# Fitting a nanobody to an HPt domain

A histidine projects from a helix of the target, an HPt (histidine phosphotransfer) domain-containing protein from Bacteroidota, with lysines close by and a hydrophobic patch beyond them. The binder is a nanobody directed at this surface. Every structure and binding effect described here is predicted by computation, not measured.

Target: MESTYKHIDLTYVTEIADGNNDLIRELVTIFKSQVIEYRAEFYLHLNNENWESLGALAHKAKSSVAVMGIKILAADLKRLELLAREAKDISVYPEIVKSFDIITNEAVVELDDYVSKLD

Starting nanobody: QVQLVESGGGLVQAGGSLRLSCAASRSIRKILYAGWYRQAPGKQRELVADILSDDSTIYADSVKGRFTIARDNAKNTAYLQMNSLKPEDTAVYYCNALLLGDTAEYLWGQGTQVTVSS

Folding the sequences together gives this model.
């Protein structure tokens, strides 16, 4: 059943879980843990001006948010990945990281709602 | 419990090759993410290479052209082929993976030592 959430789209997660709701719950739990870890690492890489690591993290985080169908954030992280690989437009990196921080917090609320309605 | 077991490390001369394996302890359906990280004494853990569910990859600049990451879902294993090894590649190598099977697991291995002598 399609959701009308602002950020998440669980079509892919439902597909790879192949009807197993416990697996969906576990993937959501993992995602919540990942975003906490990524958020801390994003700010660390920004503070240390470690652009190679920032880009590598954007690459990994892009995949995680894409699994949850957060398309706007996946696009922003792809942009950060490409920019950071070349150390271009450094002034926009904090804004993209802040967007990751805000949108993932909102997405987690939506994911909790979705999971609460699973059988 | 699913565990990740790294193997294939050891002592090798500069210019040599090693192949690291990161195997799940149980059969799984899919490796959604696999990454190899390394940590030399007194340094922070750094990404070496990863592979995502869509097969896209990243390599650290210091290893590009020398290292190759691969995944074999049928064998529940991710690999890191390391060629043209240098003394600065000396580190403990850790794998990190997101595994999908009867359960979903996000795990780190315990590490395998790679030592490259000059």
């Amino acid at each position: 059943m399609e959701s009308t959430y602002k950020h998440i789209d669980l079509t892919y997660v439902t597909e790879i879980a192949d009807g197993n709701n416990d697996l969906i719950r576990e993937l959501v739990t993992i995602f919540k843990s990942q975003v906490i870890e990524y958020r801390a690492e994003f700010y660390l890489h920004l503070n240390n001006e470690n652009w190679e690591s920032l880009g590598a993290l954007a690459h990994k985080a892009k995949s995680s948010v894409a699994v949850m169908g957060i398309k706007i954030l996946a696009a922003d992280l792809k942009r950060l990945e490409l920019l950071a690989r070349e150390a271009k437009d450094i002034s926009v990196y904090p804004e993209i990281v802040k967007s990751f921080d805000i949108i993932t917090n909102e997405a987690v609320v939506e994911l909790d709602d979705y999971v609460s309605k699973l059988d | 419990q699913v565990q990740l077991v790294e193997s294939g490390g050891g002592l090798v001369q500069a210019g040599g090759s090693l192949r690291l394996s990161c195997a799940a302890s149980r059969s799984i359906r899919k490796i959604l993410y696999a990454g190899w990280y390394r940590q030399a004494p007194g340094k922070q853990r750094e990404l070496v290479a990863d592979i995502l569910s869509d097969d896209s990859t990243i390599y650290a600049d210091s290893v590009k052209g020398r290292f190759t990451i691969a995944r074999d879902n049928a064998k529940n294993t991710a690999y890191l082929q390391m060629n043209s090894l240098k003394p600065e590649d000396t580190a403990v190598y850790y794998c990190n993976a997101l595994l999908l099977g009867d359960t979903a697991e996000y795990l780190w291995g315990q590490g395998t030592q790679v030592t490259v002598s000059s």

Numbering is sequential along each chain and follows no antibody scheme. Each design modifies the working design, the best so far, and is judged against it.

## p.Tyr106Asp

Problem. Binder Tyr106, in CDR3, rests against target Ile30 and Gln34 and hydrogen-bonds to Lys60. Can aspartate take its place?

Solution. Predicted binding is much weaker, and the starting design stays. No reliable pose emerges. Aspartate might attract the lysine but probably cannot replace the ring's packing.

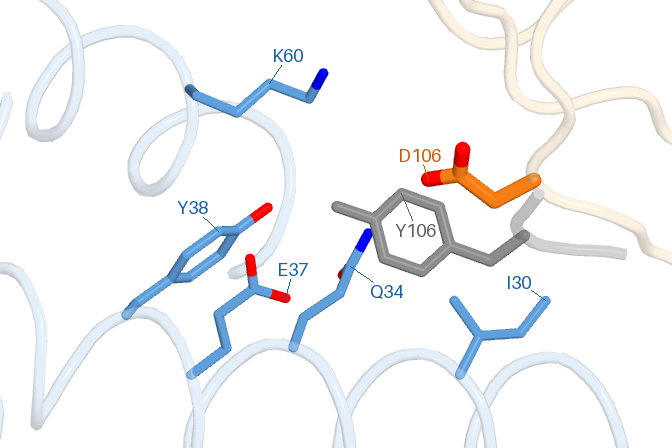
The site of p.Tyr106Asp, with the old side chain gray, the new one orange, and target residues including Ile30, Gln34 and Lys60 blue. Here and below, any dashes link polar atoms that lie close in one sampled model; the description keeps to bonds found in a majority of the models.

## p.Ile58Tyr

Problem. Binder Ile58, in CDR2, lies against target His59. What does tyrosine do here?

Solution. Predicted affinity is higher, and this becomes the working design. Tyr58 touches target Ala56, His59 and Arg85, while binder Leu47 also meets Ala56. The larger ring probably covers more of the helical surface.

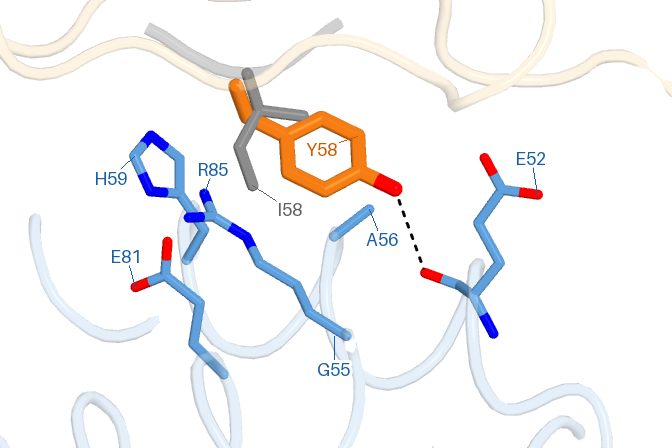
The p.Ile58Tyr substitution beside target Ala56, His59 and Arg85.

## p.Arg29Ser + p.Asp102Arg

Problem. Binder Arg29, in CDR1, hydrogen-bonds to the backbone of target Ile16. Binder Asp102, in CDR3, grazes target Asn20 and Leu23. What follows from serine and arginine, respectively?

Solution. The predicted effect is strongly negative, and both are dropped. Ser29 has no steady contact, and Arg102 remains peripheral. The lost hydrogen bond may matter, but neither substitution is tested alone.

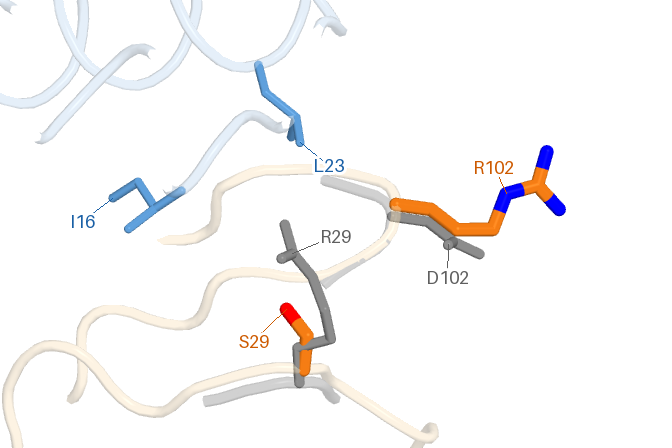
The p.Arg29Ser + p.Asp102Arg pair with target Ile16 and Leu23.

## p.Ala104Tyr

Problem. Binder Ala104, in CDR3, touches target Leu27, and its backbone hydrogen-bonds to target Glu26. How does tyrosine fare?

Solution. Predicted affinity is far lower, so alanine stays. The complex cannot be placed confidently. A space that suits a methyl group may be too tight for a ring.

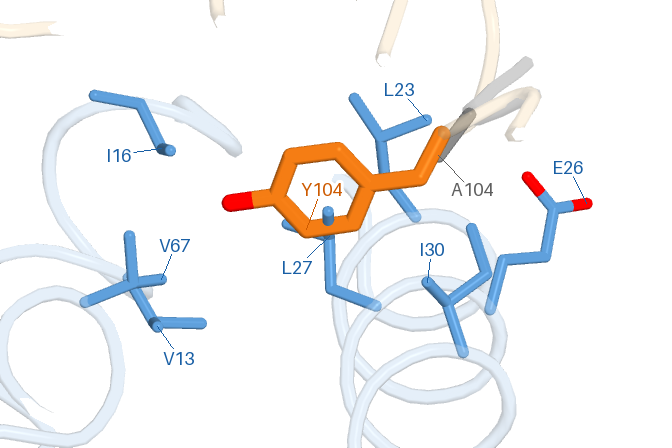
The p.Ala104Tyr variant laid onto the earlier pose, near target Leu23, Glu26 and Leu27.

## p.Ser56Asp

Problem. Binder Ser56, in CDR2, only brushes target His59. What does a negative charge bring?

Solution. Predicted binding is stronger, and Asp56 joins the working design. It forms salt bridges with target Lys62 and Lys78, which apparently outweigh repulsion from nearby Glu81. Binder Tyr58 also gains packing with target Gly55 and Glu81 and a hydrogen bond to the Ala56 backbone.

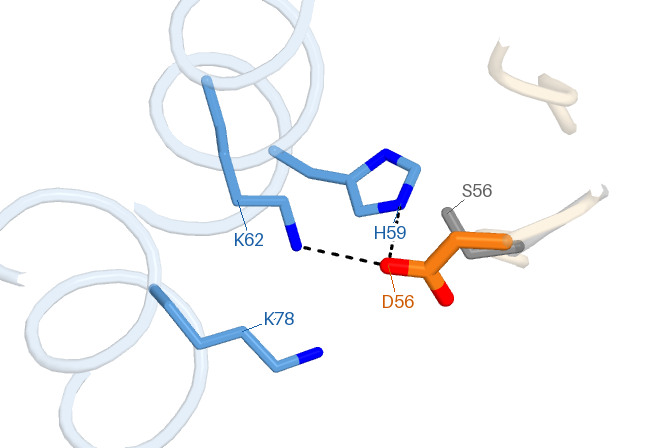
The p.Ser56Asp substitution with target His59, Lys62 and Lys78.

## p.Leu52Arg + p.Tyr59Phe

Problem. In CDR2, Leu52 sits against target His59 and Ser63, and the backbone of binder Tyr59 hydrogen-bonds to target Arg85. Do arginine and phenylalanine suit these positions?

Solution. The pair lowers predicted affinity and is set aside. Phe59 keeps the backbone bond. Arg52 hydrogen-bonds to target Ser63 but approaches Lys62, which loses its salt bridge to binder Asp56. Charge repulsion is plausible, though the substitutions are not separated.

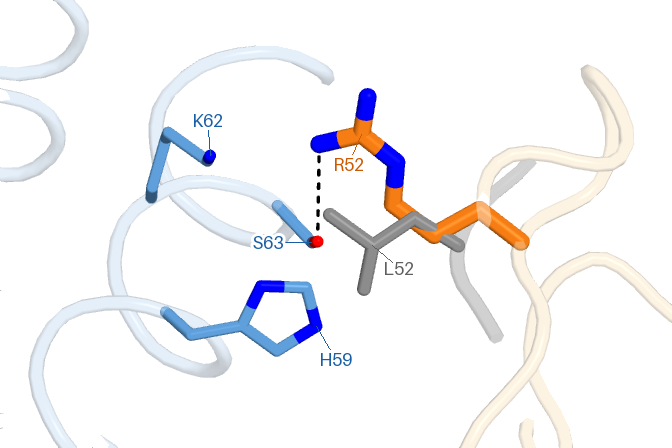
The p.Leu52Arg substitution near target His59, Lys62 and Ser63.

## p.Tyr33Leu + p.Tyr58Lys

Problem. Binder Tyr33, in CDR1, leans on target Lys60. Binder Tyr58 spans target Gly55, Ala56, His59, Glu81 and Arg85. Can leucine and lysine stand in?

Solution. Predicted binding is far weaker, and both tyrosines stay. No dependable pose is found. Lost aromatic packing, or a positive charge near target Arg85, could each contribute.

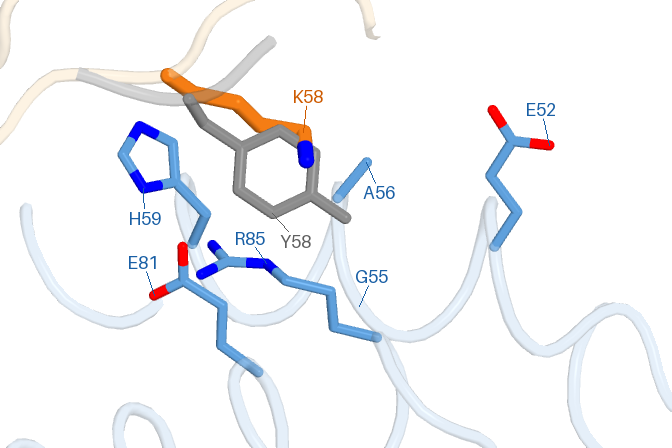
The p.Tyr58Lys substitution with target His59, Glu81 and Arg85.

## p.Leu100Met + p.Thr103Ser

Problem. In CDR3, Leu100 nestles against target Ile16 and Leu23, while binder Thr103 skims target Leu23 and Glu26. What do methionine and serine change?

Solution. The predicted effect is negative, and neither is kept. Both retain the same partners, so the contacts do not explain the result.

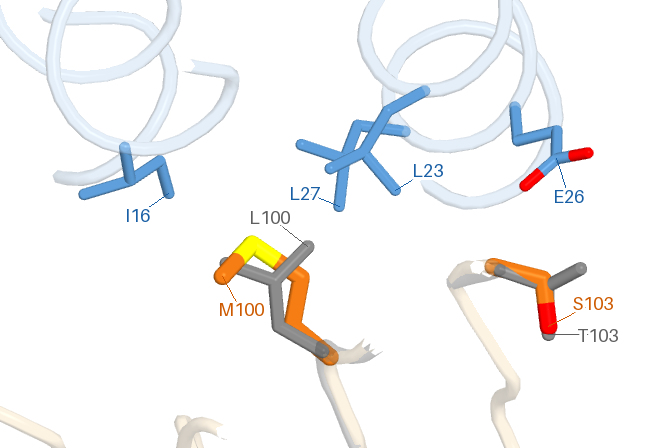
The p.Leu100Met + p.Thr103Ser pair beside target Ile16, Leu23 and Glu26.

## p.Asp56Asn

Problem. Binder Asp56 pairs with target Lys62 and Lys78 but lies near Glu81. How does a neutral amide compare?

Solution. Predicted affinity is lower, so aspartate remains. Asn56 makes no lasting contact, and binder Tyr58 loses the contacts that arrived with Asp56. Since the two side chains are similar in size, charge is probably what counts.

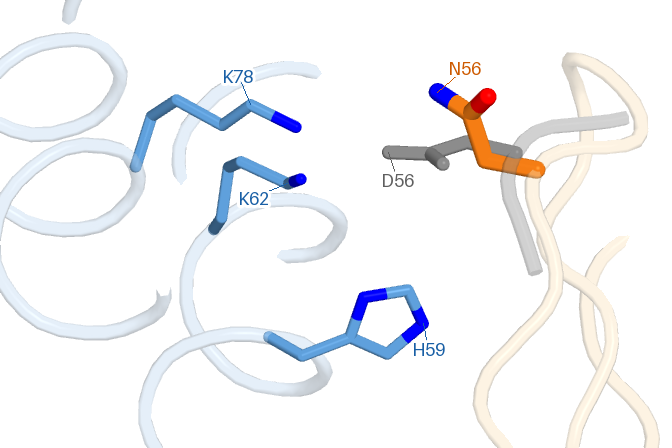
The p.Asp56Asn substitution with target His59, Lys62 and Lys78.

## p.Glu105His

Problem. Binder Glu105, in CDR3, hardly reaches target Ile30. What happens with histidine?

Solution. Predicted binding is much weaker, and glutamate stays. His105 is equally peripheral. Binder Thr103 gains packing with target Glu26, but binder Asp61 loses a salt bridge to target Arg85, and binder Tyr58 loses its Gly55 contact and Ala56 hydrogen bond. Why these distant contacts shift is unclear.

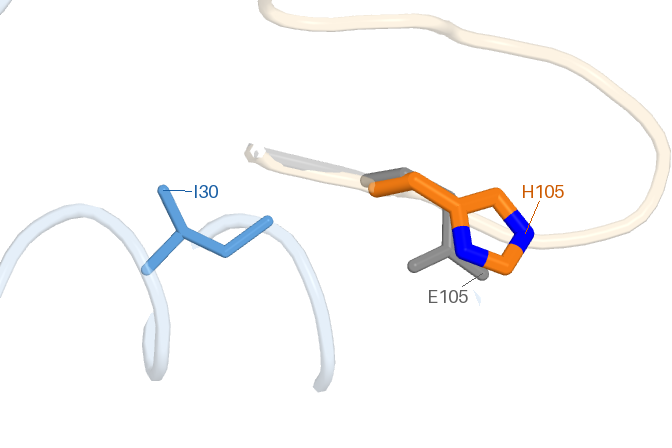
The p.Glu105His substitution beside target Ile30.

## p.Tyr58Glu + p.Thr103Lys

Problem. Binder Tyr58 packs broadly and hydrogen-bonds to target Ala56 and Arg85. Binder Thr103 grazes target Leu23 and Glu26. What comes of glutamate near the arginine and lysine near Glu26?

Solution. Predicted affinity is much lower, and the pair is discarded. Glu58 touches target His59 and bridges to Arg85 but sits near Glu81. Binder Lys103 and Ala104 pack against target Glu26, while binder Tyr59 and Asp61 lose their bonds to Arg85. The gains seemingly fail to repay the losses.

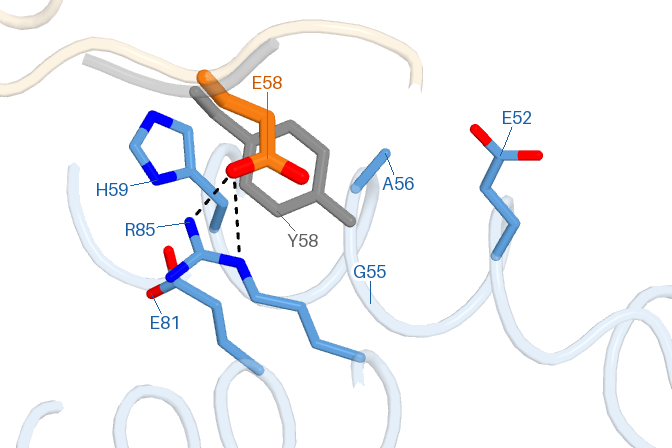
The p.Tyr58Glu substitution among target His59, Glu81 and Arg85.

## p.Tyr58Glu

Problem. What if glutamate replaces binder Tyr58, with its contacts around target His59 and Arg85, while binder Thr103 stays?

Solution. Predicted binding is weaker, and tyrosine is retained. The same contacts change around position 58, suggesting that a salt bridge cannot replace the ring. The milder decline implies that Lys103 added a cost in the preceding design.

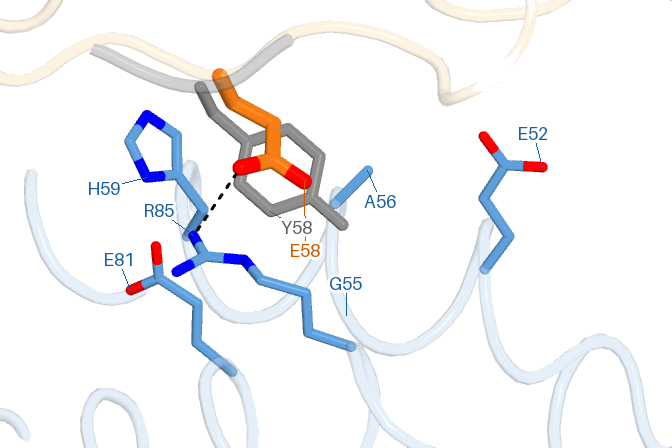
The p.Tyr58Glu substitution with target Ala56, His59, Glu81 and Arg85.

## p.Thr103Ser + p.Glu105Tyr

Problem. Binder Thr103 lightly touches target Leu23 and Glu26, as binder Glu105 does target Ile30. How do serine and tyrosine fare?

Solution. Predicted affinity is essentially unchanged, and the working design stands. Both contacts remain marginal. Position 105 thus seems not to require a negative charge, and Met100 becomes the likelier, though unproven, cause of its pair's decline.

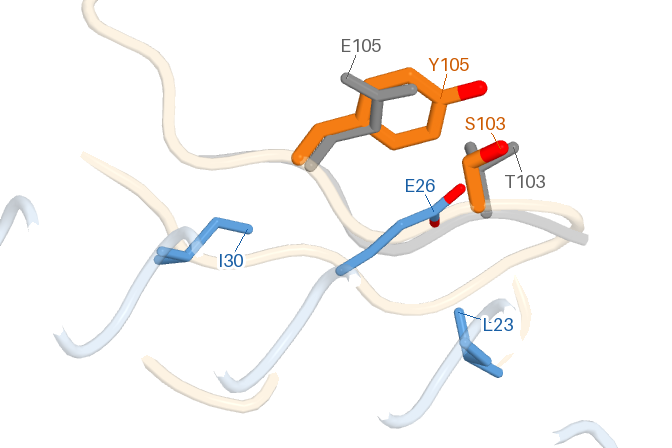
The p.Thr103Ser + p.Glu105Tyr pair near target Leu23, Glu26 and Ile30.

## p.Thr57Ser

Problem. Binder Thr57, in CDR2, just brushes target His59. Does removing its methyl group matter?

Solution. The predicted effect is about neutral, and threonine stays. Ser57 makes the same faint contact, so the methyl probably contributes little.

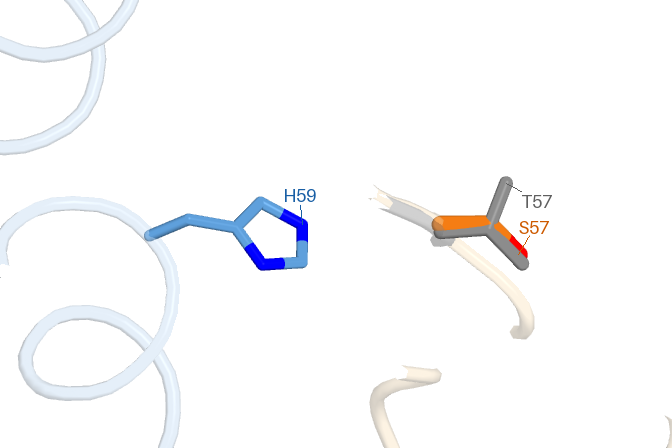
The p.Thr57Ser substitution beside target His59.

## p.Leu52His + p.Ser53Asp

Problem. In CDR2, Leu52 contacts target His59 and Ser63, and binder Ser53 scarcely meets target Tyr12. What do histidine and aspartate do?

Solution. Predicted binding is stronger, and both enter the working design. His52 hydrogen-bonds to the backbone and side chain of target His59 and packs against it, Lys62 and Ser63. Asp53 touches and hydrogen-bonds to target Tyr12. Binder Asp56 now rests on His59, clear of target Glu81, though binder Tyr58 loses its Ala56 hydrogen bond. The new polar contacts probably help, but neither substitution can be credited alone.

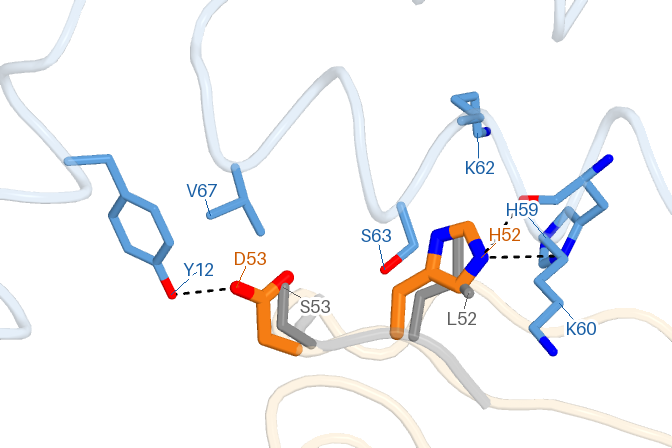
The p.Leu52His + p.Ser53Asp pair with target Tyr12, His59, Lys62 and Ser63.

## p.Leu32Lys + p.Thr103Asn

Problem. Binder Leu32, in CDR1, lies against target Ile16, and binder Thr103 skims target Leu23 and Glu26. Do lysine and asparagine fit?

Solution. The predicted effect is strongly negative, and neither is adopted. The pose is uncertain. A charge beside hydrophobic Ile16 may be costly, although Asn103 could contribute too.

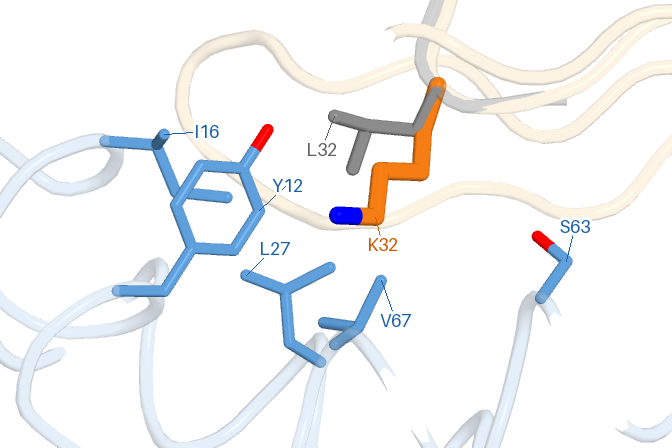
The p.Leu32Lys substitution laid onto the earlier pose, near target Tyr12, Ile16 and Leu27.

## What this target wants

The best design carries p.Leu52His + p.Ser53Asp + p.Ser56Asp + p.Ile58Tyr, all in CDR2. Its interface is confidently modelled, and its predicted affinity is far higher than the starting nanobody's.

Final nanobody: QVQLVESGGGLVQAGGSLRLSCAASRSIRKILYAGWYRQAPGKQRELVADIHDDDDTYYADSVKGRFTIARDNAKNTAYLQMNSLKPEDTAVYYCNALLLGDTAEYLWGQGTQVTVSS

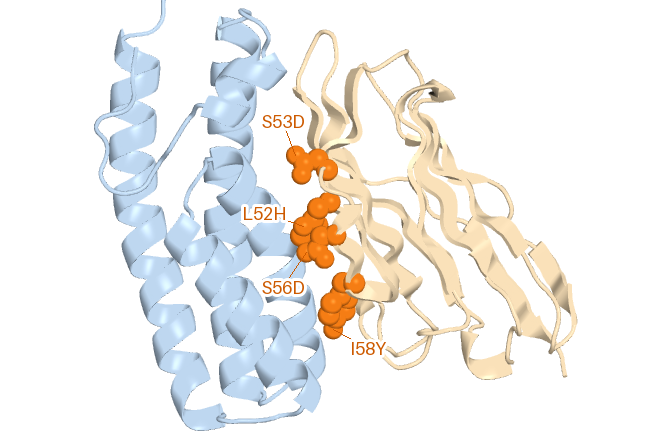
The final complex, with the target pale blue, the binder pale orange and the substituted side chains as orange spheres.

The predictions favor a CDR2 that surrounds target His59: tyrosine at 58 for broad packing, a negative charge at 56 facing target Lys62, and histidine at 52 together with aspartate at 53 for hydrogen bonds to target His59 and Tyr12.

They also favor keeping binder Tyr106 against target Ile30 and Lys60, and a small residue at 104. Paired substitutions give less direct support for binder Arg29, Tyr33 and the leucines at 32 and 100 beside target Ile16. Binder Asp50 hydrogen-bonds to target His59, and binder Tyr37 and Asn96 to target Lys60, but these are untested.

The predictions disfavor bulk at 104, a charge in place of the ring at 58 or 106, a neutralized 56 and histidine at 105. Every design that adds lysine or arginine has weaker predicted binding, although each also carries another substitution.